Target, an HTH arsR-type domain-containing protein from Spirochaetota: MDKSQYDEEKILEYSKKLKVIGHPLRLKLLILIKEKSTCVGDLWQCLHTSQPVISQHLAVLKDAGIVISEVKGNKRIYKVVDTFIDDLIKSFKL

Starting design, an 83-residue minibinder: MVELLVRSFQQLDAAMDNFSRRRKAGEDAAEVTRDVEREIRRISADFAADFDEKAPSMSKEEREEVKDNFLKFANALISPIKQ

Computed backbone of the complex, before any changes:
Amino acid sequence: MDKSQYDEEKILEYSKKLKVIGHPLRLKLLILIKEKSTCVGDLWQCLHTSQPVISQHLAVLKDAGIVISEVKGNKRIYKVVDTFIDDLIKSFKL
Amino acid sequence: MVELLVRSFQQLDAAMDNFSRRRKAGEDAAEVTRDVEREIRRISADFAADFDEKAPSMSKEEREEVKDNFLKFANALISPIKQ
């Protein structure tokens, strides 16, 4: 269990996150979710794409542990919960 | 600006994938780490140059902050490799 050279689990974790954010639509989604813009409830309208495409990318973000969803009233909202990604978005002033 | 970041993240991902592939193939850890570290530095320098050209609305101070933050992010990716 002690990996003396490097931590392969951390390398896999970082690589997974990098693959997730290395996509234009997913990075745009993260920015919108973090800003809590007027488009949060209708993300596909803000991004000029379809609801099924947006849902697919949100599922990828959830599966990677980067965002969570919560039901608030009759709407599903998303929050960024991964601190590494949250700090990244803040640091690029997007 | 999103496209520049995405491209740079894809380059970093390729560098990390290359690290994993070479290590699984049995290549020397010190050699692979040195090569990947060099590639990460090159990617960071390319980002910084492209960013300066594409962010005319930012102040010089804000541009320097973003470039520094990219370098910090890139270094954080290689921290498990350097152990």
């Amino acid at each position: 269990m002690d990996k003396s050279q490097y931590d392969e689990e951390k390398i896999l974790e970082y690589s997974k996150k990098l693959k997730v954010i290395g996509h234009p639509l997913r990075l745009k989604l993260l920015i919108l979710i973090k800003e809590k813009s007027t488009c949060v409830g209708d993300l596909w309208q803000c991004l000029h794409t379809s609801q099924p495409v947006i849902s697919q990318h949100l599922a990828v973000l959830k599966d990677a542990g980067i965002v969570i969803s919560e039901v608030k009233g009759n709407k599903r909202i998303y929050k960024v919960v991964d601190t590494f990604i949250d700090d990244l978005i803040k640091s690029f002033k997007l | 600006m999103v496209e520049l970041l995405v491209r740079s993240f894809q380059q970093l991902d390729a560098a990390m994938d290359n690290f994993s592939r070479r290590r699984k193939a049995g290549e020397d850890a010190a050699e692979v780490t040195r090569d990947v570290e060099r590639e990460i530095r090159r990617i960071s320098a390319d980002f910084a140059a492209d960013f300066d050209e594409k962010a005319p609305s930012m102040s010089k101070e804000e541009r320097e902050e973003v470039k520094d933050n990219f370098l910090k992010f890139a270094n954080a990716l290689i921290s498990p490799i350097k152990q």

The site was a mostly helical surface, with a hydrophobic patch formed by target L18, I21, F84, L88 and F92. Binder F9 in helix 1 and F70 and F73 in helix 3 lay against this patch. To one side, the beginning of helix 1 met target G22, H23 and P24; to the other, the end of helix 3 reached target I11 and Y14. Target K19 and K93 paired with acidic binder side chains. All structures here were computed, and every statement about binding rests on a prediction rather than a measurement.

## Candidate 1: Q83R

Q83R left predicted binding about the same. Neither glutamine nor arginine at the binder's C-terminus kept a lasting contact with the target, so the added charge had no evident partner. The starting sequence remained the working design.

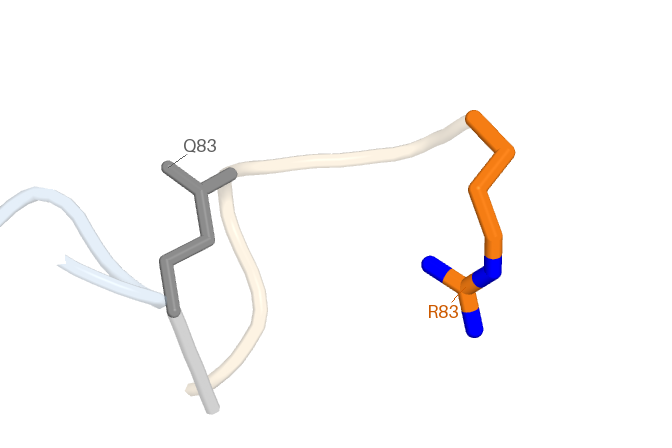
Q83R, with the old binder laid onto the new pose and no target residue near enough to draw; close-ups show old side chains in gray, new ones in orange and target residues in blue. In every panel, a dashed line is a polar contact in that particular model; the text counts only contacts that most of the models share.

## Candidate 2: M1Q+F73Y

M1Q+F73Y ranked about level with the working design and was not kept. Binder position 1 only grazed target L94 either way. In helix 3, Y73 stayed against target F84 and L88, lost L18, and hydrogen-bonded to the backbone of D87 and L88. The polar gain may have offset the hydrophobic loss.

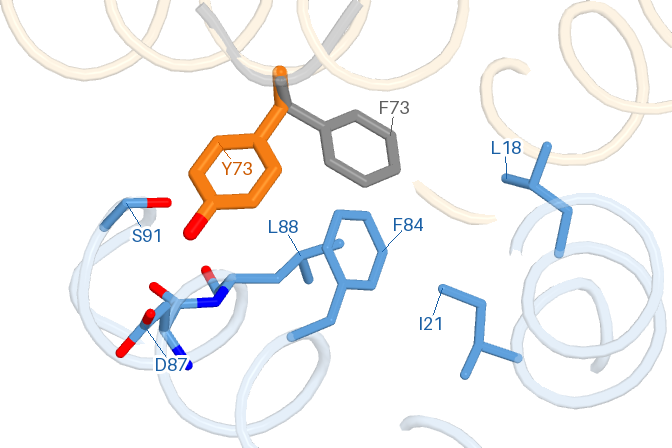
F73Y among target L18, F84, D87 and L88.

## Candidate 3: E3L+F70Y

Predicted binding was far weaker with E3L+F70Y, and the pair was dropped. Binder E3 had had no regular partner, while F70 had rested on target F92. The candidate could not be placed reliably on the target. A hydroxyl may be unwelcome beside the hydrophobic patch, but either change could have been responsible.

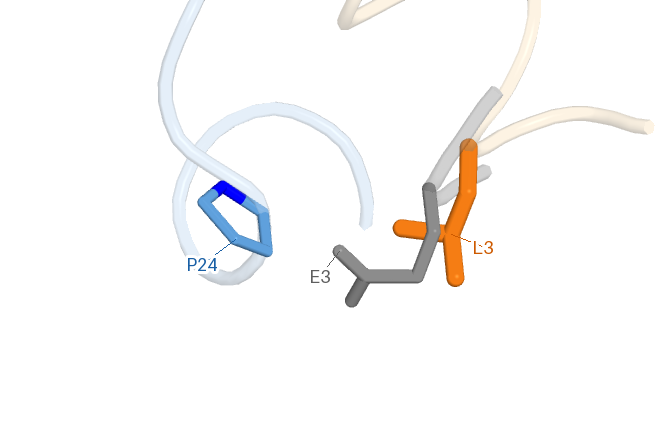
E3L near target P24, with the variant laid onto the earlier design's pose.

## Candidate 4: V66R

V66R made little difference to the ranking and was set aside. In helix 3, valine had only brushed target F92. Arginine lay against target F92 and K93 and hydrogen-bonded to the F92 backbone. The added contacts brought no predicted benefit, perhaps because ordering a long, charged side chain beside a lysine has its own cost.

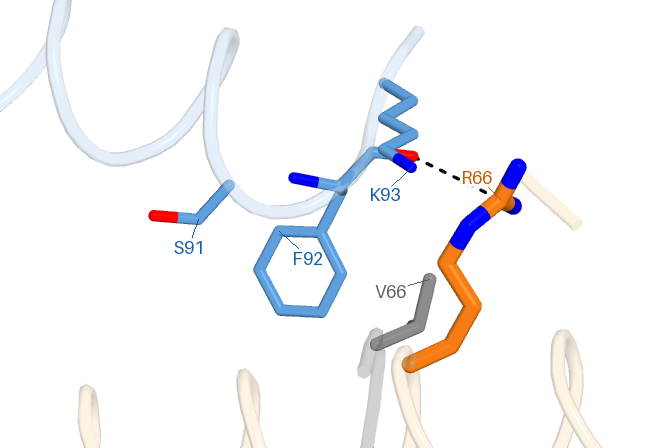
V66R beside target S91, F92 and K93.

## Candidate 5: V6A+N69T

V6A+N69T came out ahead in the prediction and became the working design. In helix 1, V6 had touched target G22, H23, P24 and L27; alanine kept only P24. In helix 3, T69 gave up asparagine's hydrogen bond to the target S91 backbone and sat against S91 and F92. Binder F9 also reached target L27, and binder M16 met target I11. A smaller residue at position 6 may have let helix 1 settle more closely, though neither change was tested alone.

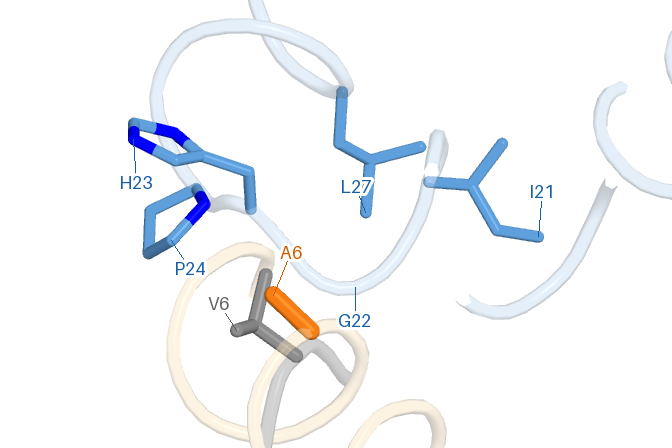
V6A facing target G22, H23, P24 and L27.

## Candidate 6: E3R+R23Q

E3R+R23Q scored below the working design and was rejected. In that design, binder E3 formed a salt bridge with target K28, and binder R23 with target E8. R3 now put a positive charge near the lysine, while Q23 lost touch with the target. Spoiling charge pairs at both ends of helix 1 probably explained the decline, in unknown shares.

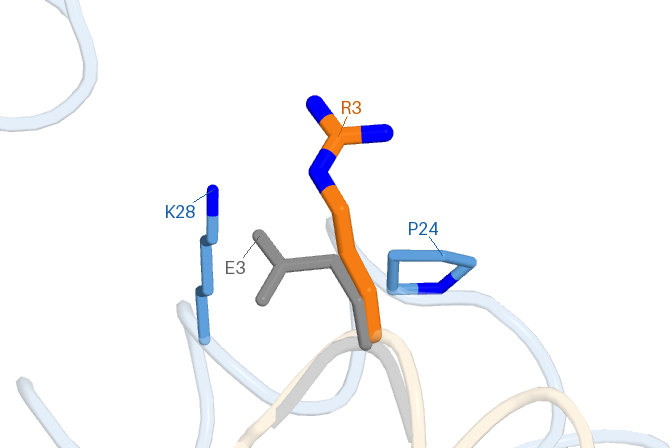
E3R near target P24 and K28.

## Candidate 7: A6L+E65D

A6L+E65D was expected to reduce affinity sharply and was discarded. Binder A6 had sat against target P24, and binder E65 had paired with target K93. No dependable pose emerged afterward. Leucine might have crowded the target, or the shorter aspartate might have fallen short of the lysine; this pair could not distinguish the two.

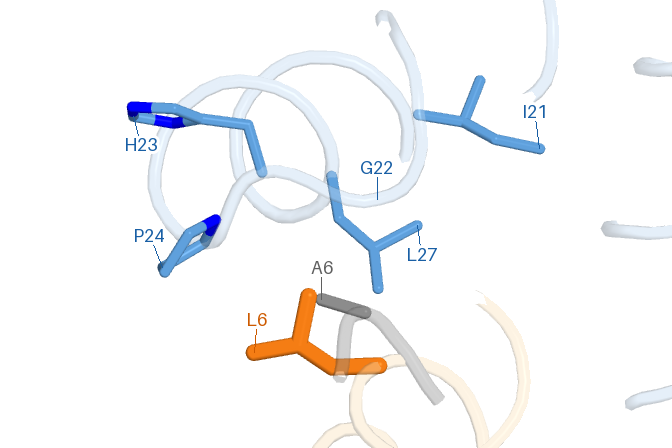
A6L beside target G22, H23, P24 and L27.

## Candidate 8: T33Q+I78Y

T33Q+I78Y ranked far worse and went no further. Neither T33 in binder helix 2 nor I78 in helix 3 had consistently touched the target, and the new complex was too uncertain to interpret. Contacts did not explain the loss, although disturbed packing within the binder was one possibility.

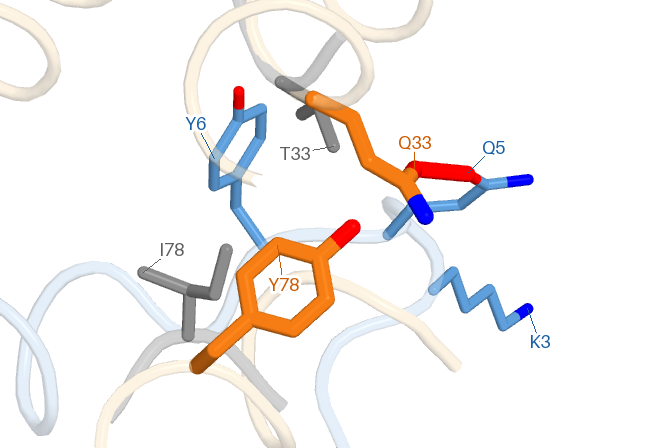
T33Q+I78Y with target K3, Q5 and Y6.

## Candidate 9: A29S+F70L

With A29S+F70L, predicted binding was weaker, so the working design stood. Position 29 in binder helix 2 stayed out of the interface. L70 still touched target F92, as phenylalanine had, but could offer no ring-to-ring packing. That seemed the likelier cause, though an effect of serine on its own helix could not be excluded.

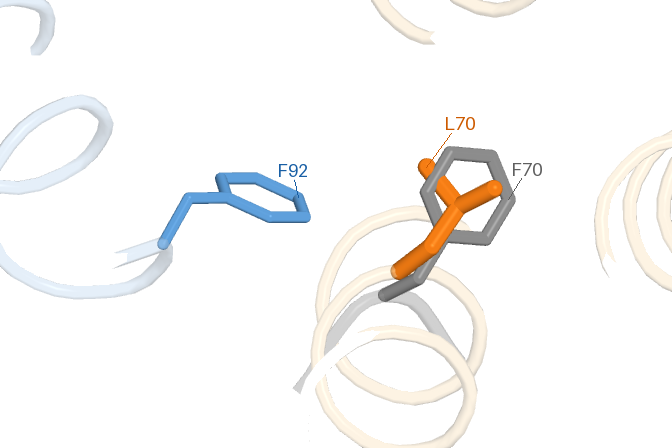
F70L next to target F92.

## Candidate 10: F73V

F73V came out behind in the prediction and was not adopted. The phenylalanine had spanned target L18, F84 and L88, whereas valine reached only L88. Binder D13 and D17 also lost their hydrogen bonds to target S15. Together with the tolerated tyrosine in candidate 2, this suggested that position 73 needed a large ring to cover the patch.

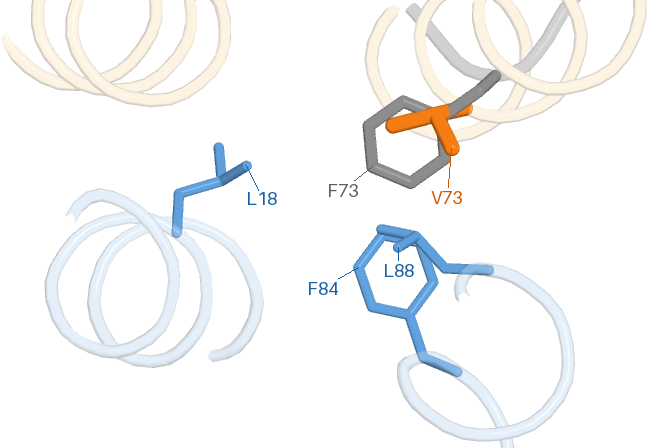
F73V facing target L18, F84 and L88.

## Candidate 11: M16E

M16E scored far below the working design and was dropped. The methionine in helix 1 had leaned on target I11, and with glutamate the binder had no trustworthy placement. Burying a carboxylate against a hydrophobic side chain strips away water without supplying a polar partner, which plausibly accounted for the loss.

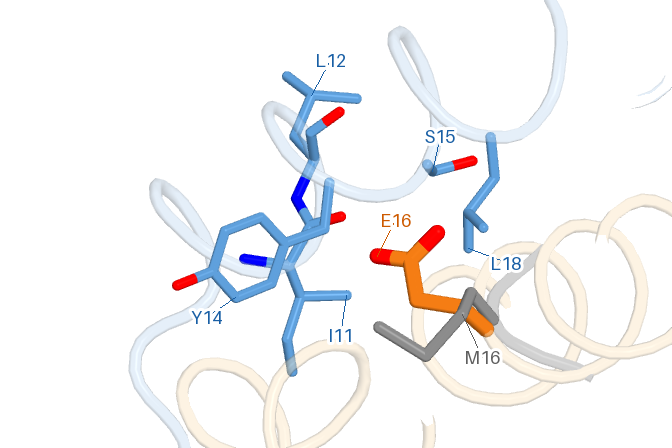
M16E near target I11, Y14, S15 and L18, with the variant laid onto the earlier design's pose.

## Candidate 12: M1Q+M16I

M1Q+M16I ranked worse and was not retained. Q1 lost the contact that the binder's first methionine had made with target L94, while I16 still met target I11. Isoleucine branches close to the backbone and may have fitted this helical position less well. M1Q had been part of a neutral pair earlier, but in a different background, so it could still have contributed.

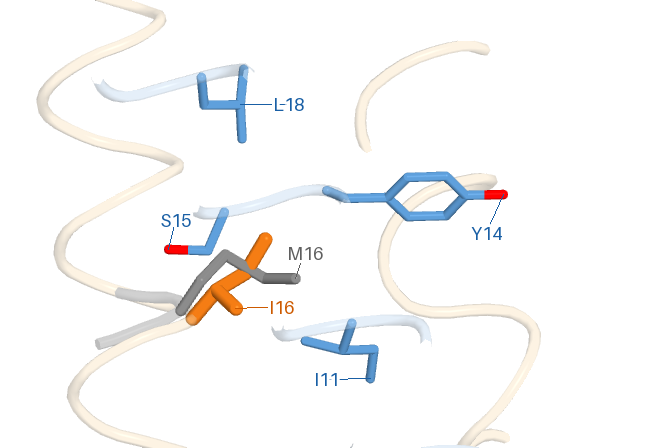
M16I among target I11, Y14, S15 and L18.

## Candidate 13: F9W

Predicted binding became much weaker with F9W, which was rejected. Binder F9 had been nestled among target L18, I21, L27 and L88, at the center of the site. The tryptophan variant yielded no reliable arrangement, probably because its larger ring system did not fit a pocket that phenylalanine already filled.

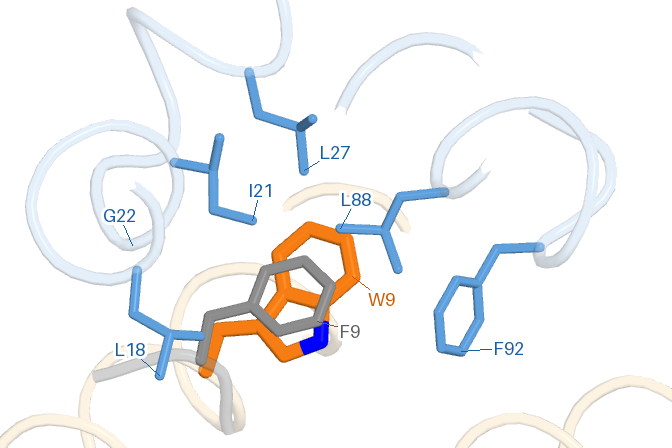
F9W among target L18, I21, L27, L88 and F92.

## Candidate 14: D17E

D17E was expected to enhance affinity greatly and became the working design. In helix 1, aspartate had made a hydrogen bond to target S15 and a salt bridge with K19; glutamate kept only the bridge. Binder M16 gained target Y14 and binder F73 gained target F92, which binder V66 no longer touched. The extra methylene may have allowed a more comfortable charge pair and better seating nearby, though these modest shifts did not fully explain so large a gain.

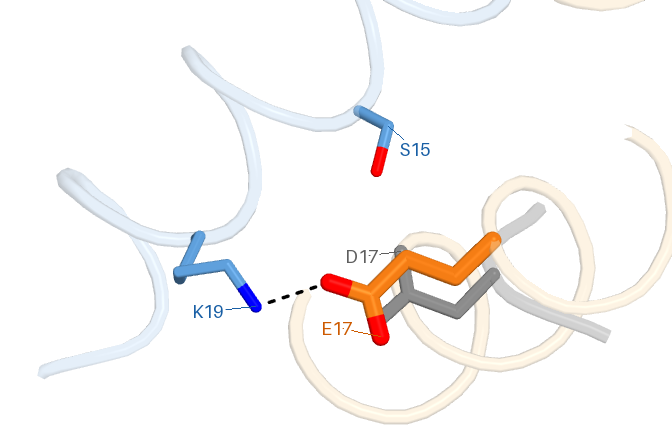
D17E beside target S15 and K19.

## Candidate 15: S20L

S20L produced no clear shift in predicted binding and was not carried forward. The serine in helix 1 had skimmed target I11 and L12, and leucine made fuller contact with both and with target Y6. Other contacts rearranged, however: binder L5 left target L94, and binder F19 moved from target E8 to Y6. Gains and losses may have cancelled.

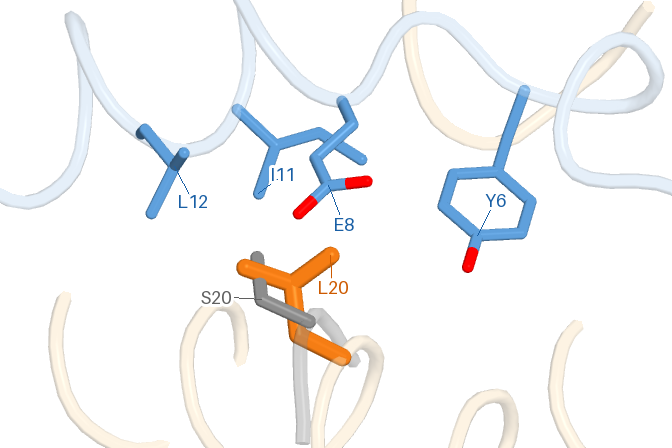
S20L near target Y6, E8, I11 and L12.

## Candidate 16: E17M+R23E

E17M+R23E fell behind the working design in the prediction and was discarded. Binder M17 touched target S15 but could not replace the salt bridge to K19. Binder E23 lay against target Y6, losing arginine's bridge to E8. Binder K24 picked up target E8 instead, apparently without making up for the lost pairs. The cost of each change was not separated.

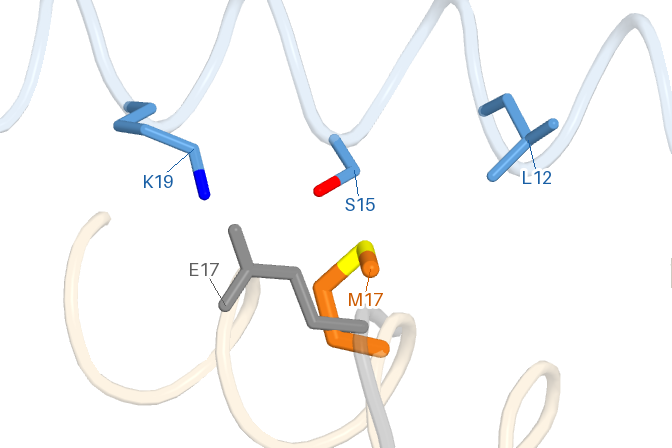
E17M near target L12, S15 and K19.

## Candidate 17: A6L

A6L, this time alone, ranked far worse and was dropped. Alanine had fitted closely against target G22, H23 and P24, and leucine left the binder without a credible pose. This surface of backbone and proline probably offered too little room. The result also suggested that A6L could have accounted for candidate 7 without any harm from E65D.

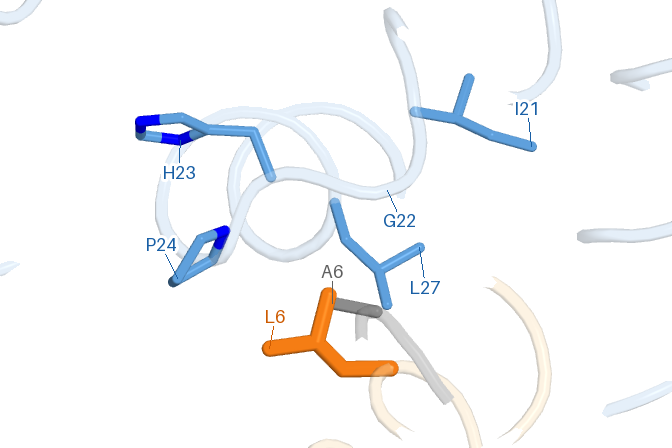
A6L facing target G22, H23, P24 and L27.

## Candidate 18: D13G+M16L

Predicted binding was stronger with D13G+M16L, and both changes were kept. Binder D13 had touched target L18, hydrogen-bonded to S15 and paired with K19; glycine made only a hydrogen bond from its backbone to S15. Binder L16 kept methionine's contacts with target I11 and Y14 and added S15.

Nearby, binder E17 gained a backbone hydrogen bond to target S15 and lay along K19, and binder F9 reached target F92. Binder Q10, however, lost its hydrogen bond to target G22. Removing the side chain at position 13 may have let the helices approach, with leucine preserving the hydrophobic fit, but neither change could be credited alone.

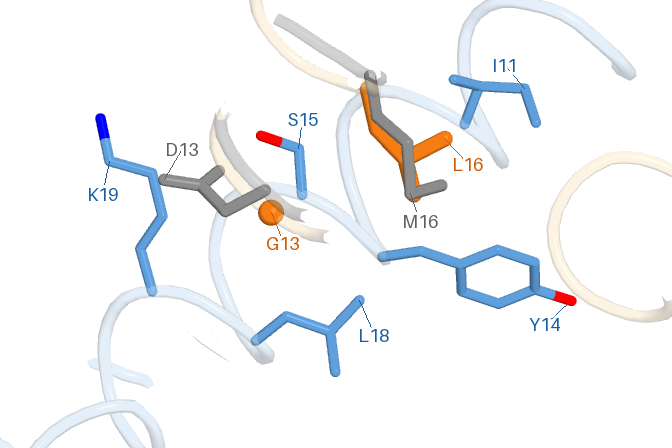
D13G+M16L opposite target I11, Y14, S15, L18 and K19.

## The final design

The best design carried V6A+D13G+M16L+D17E+N69T. It ranked far better than the start, and its interface was predicted with confidence.

Final sequence: MVELLARSFQQLGAALENFSRRRKAGEDAAEVTRDVEREIRRISADFAADFDEKAPSMSKEEREEVKDTFLKFANALISPIKQ

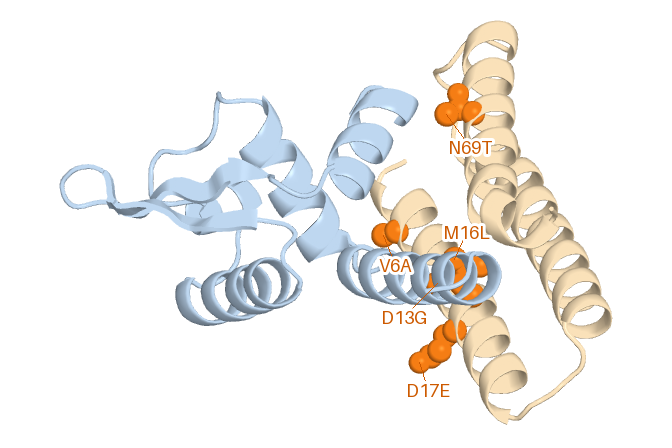
The whole final complex, with the target in pale blue, the binder in pale orange and side chains that differ from the start as orange spheres.

## What the target wants from a binder

The predictions favored an aromatic center, with binder F9, F70 and F73 covering the patch around target L18, L88 and F92. Phenylalanine was strongly preferred to tryptophan at position 9. Position 73 appeared to accept tyrosine but did worse with valine. The case for F70 was less direct, since both replacements came with other changes.

Along helix 1, the favored design had alanine at position 6 against target G22 to P24, glycine at 13 beside target S15, and leucine at 16 on target I11 and Y14. Each arrived in a paired change, as did binder T69 on target S91 and F92. Single changes showed more clearly what to avoid: leucine's bulk at position 6 and glutamate's charge at 16.

Around this center, the predictions favored complementary charges. Glutamate at binder position 17, facing target K19, gave the clearest individual gain. Binder E3, R23 and E65 paired with target K28, E8 and K93 respectively, and candidates that altered these pairs ranked worse, always with a second change present. Extra contacts at the rim, from binder R66 or L20, did not by themselves improve predicted binding.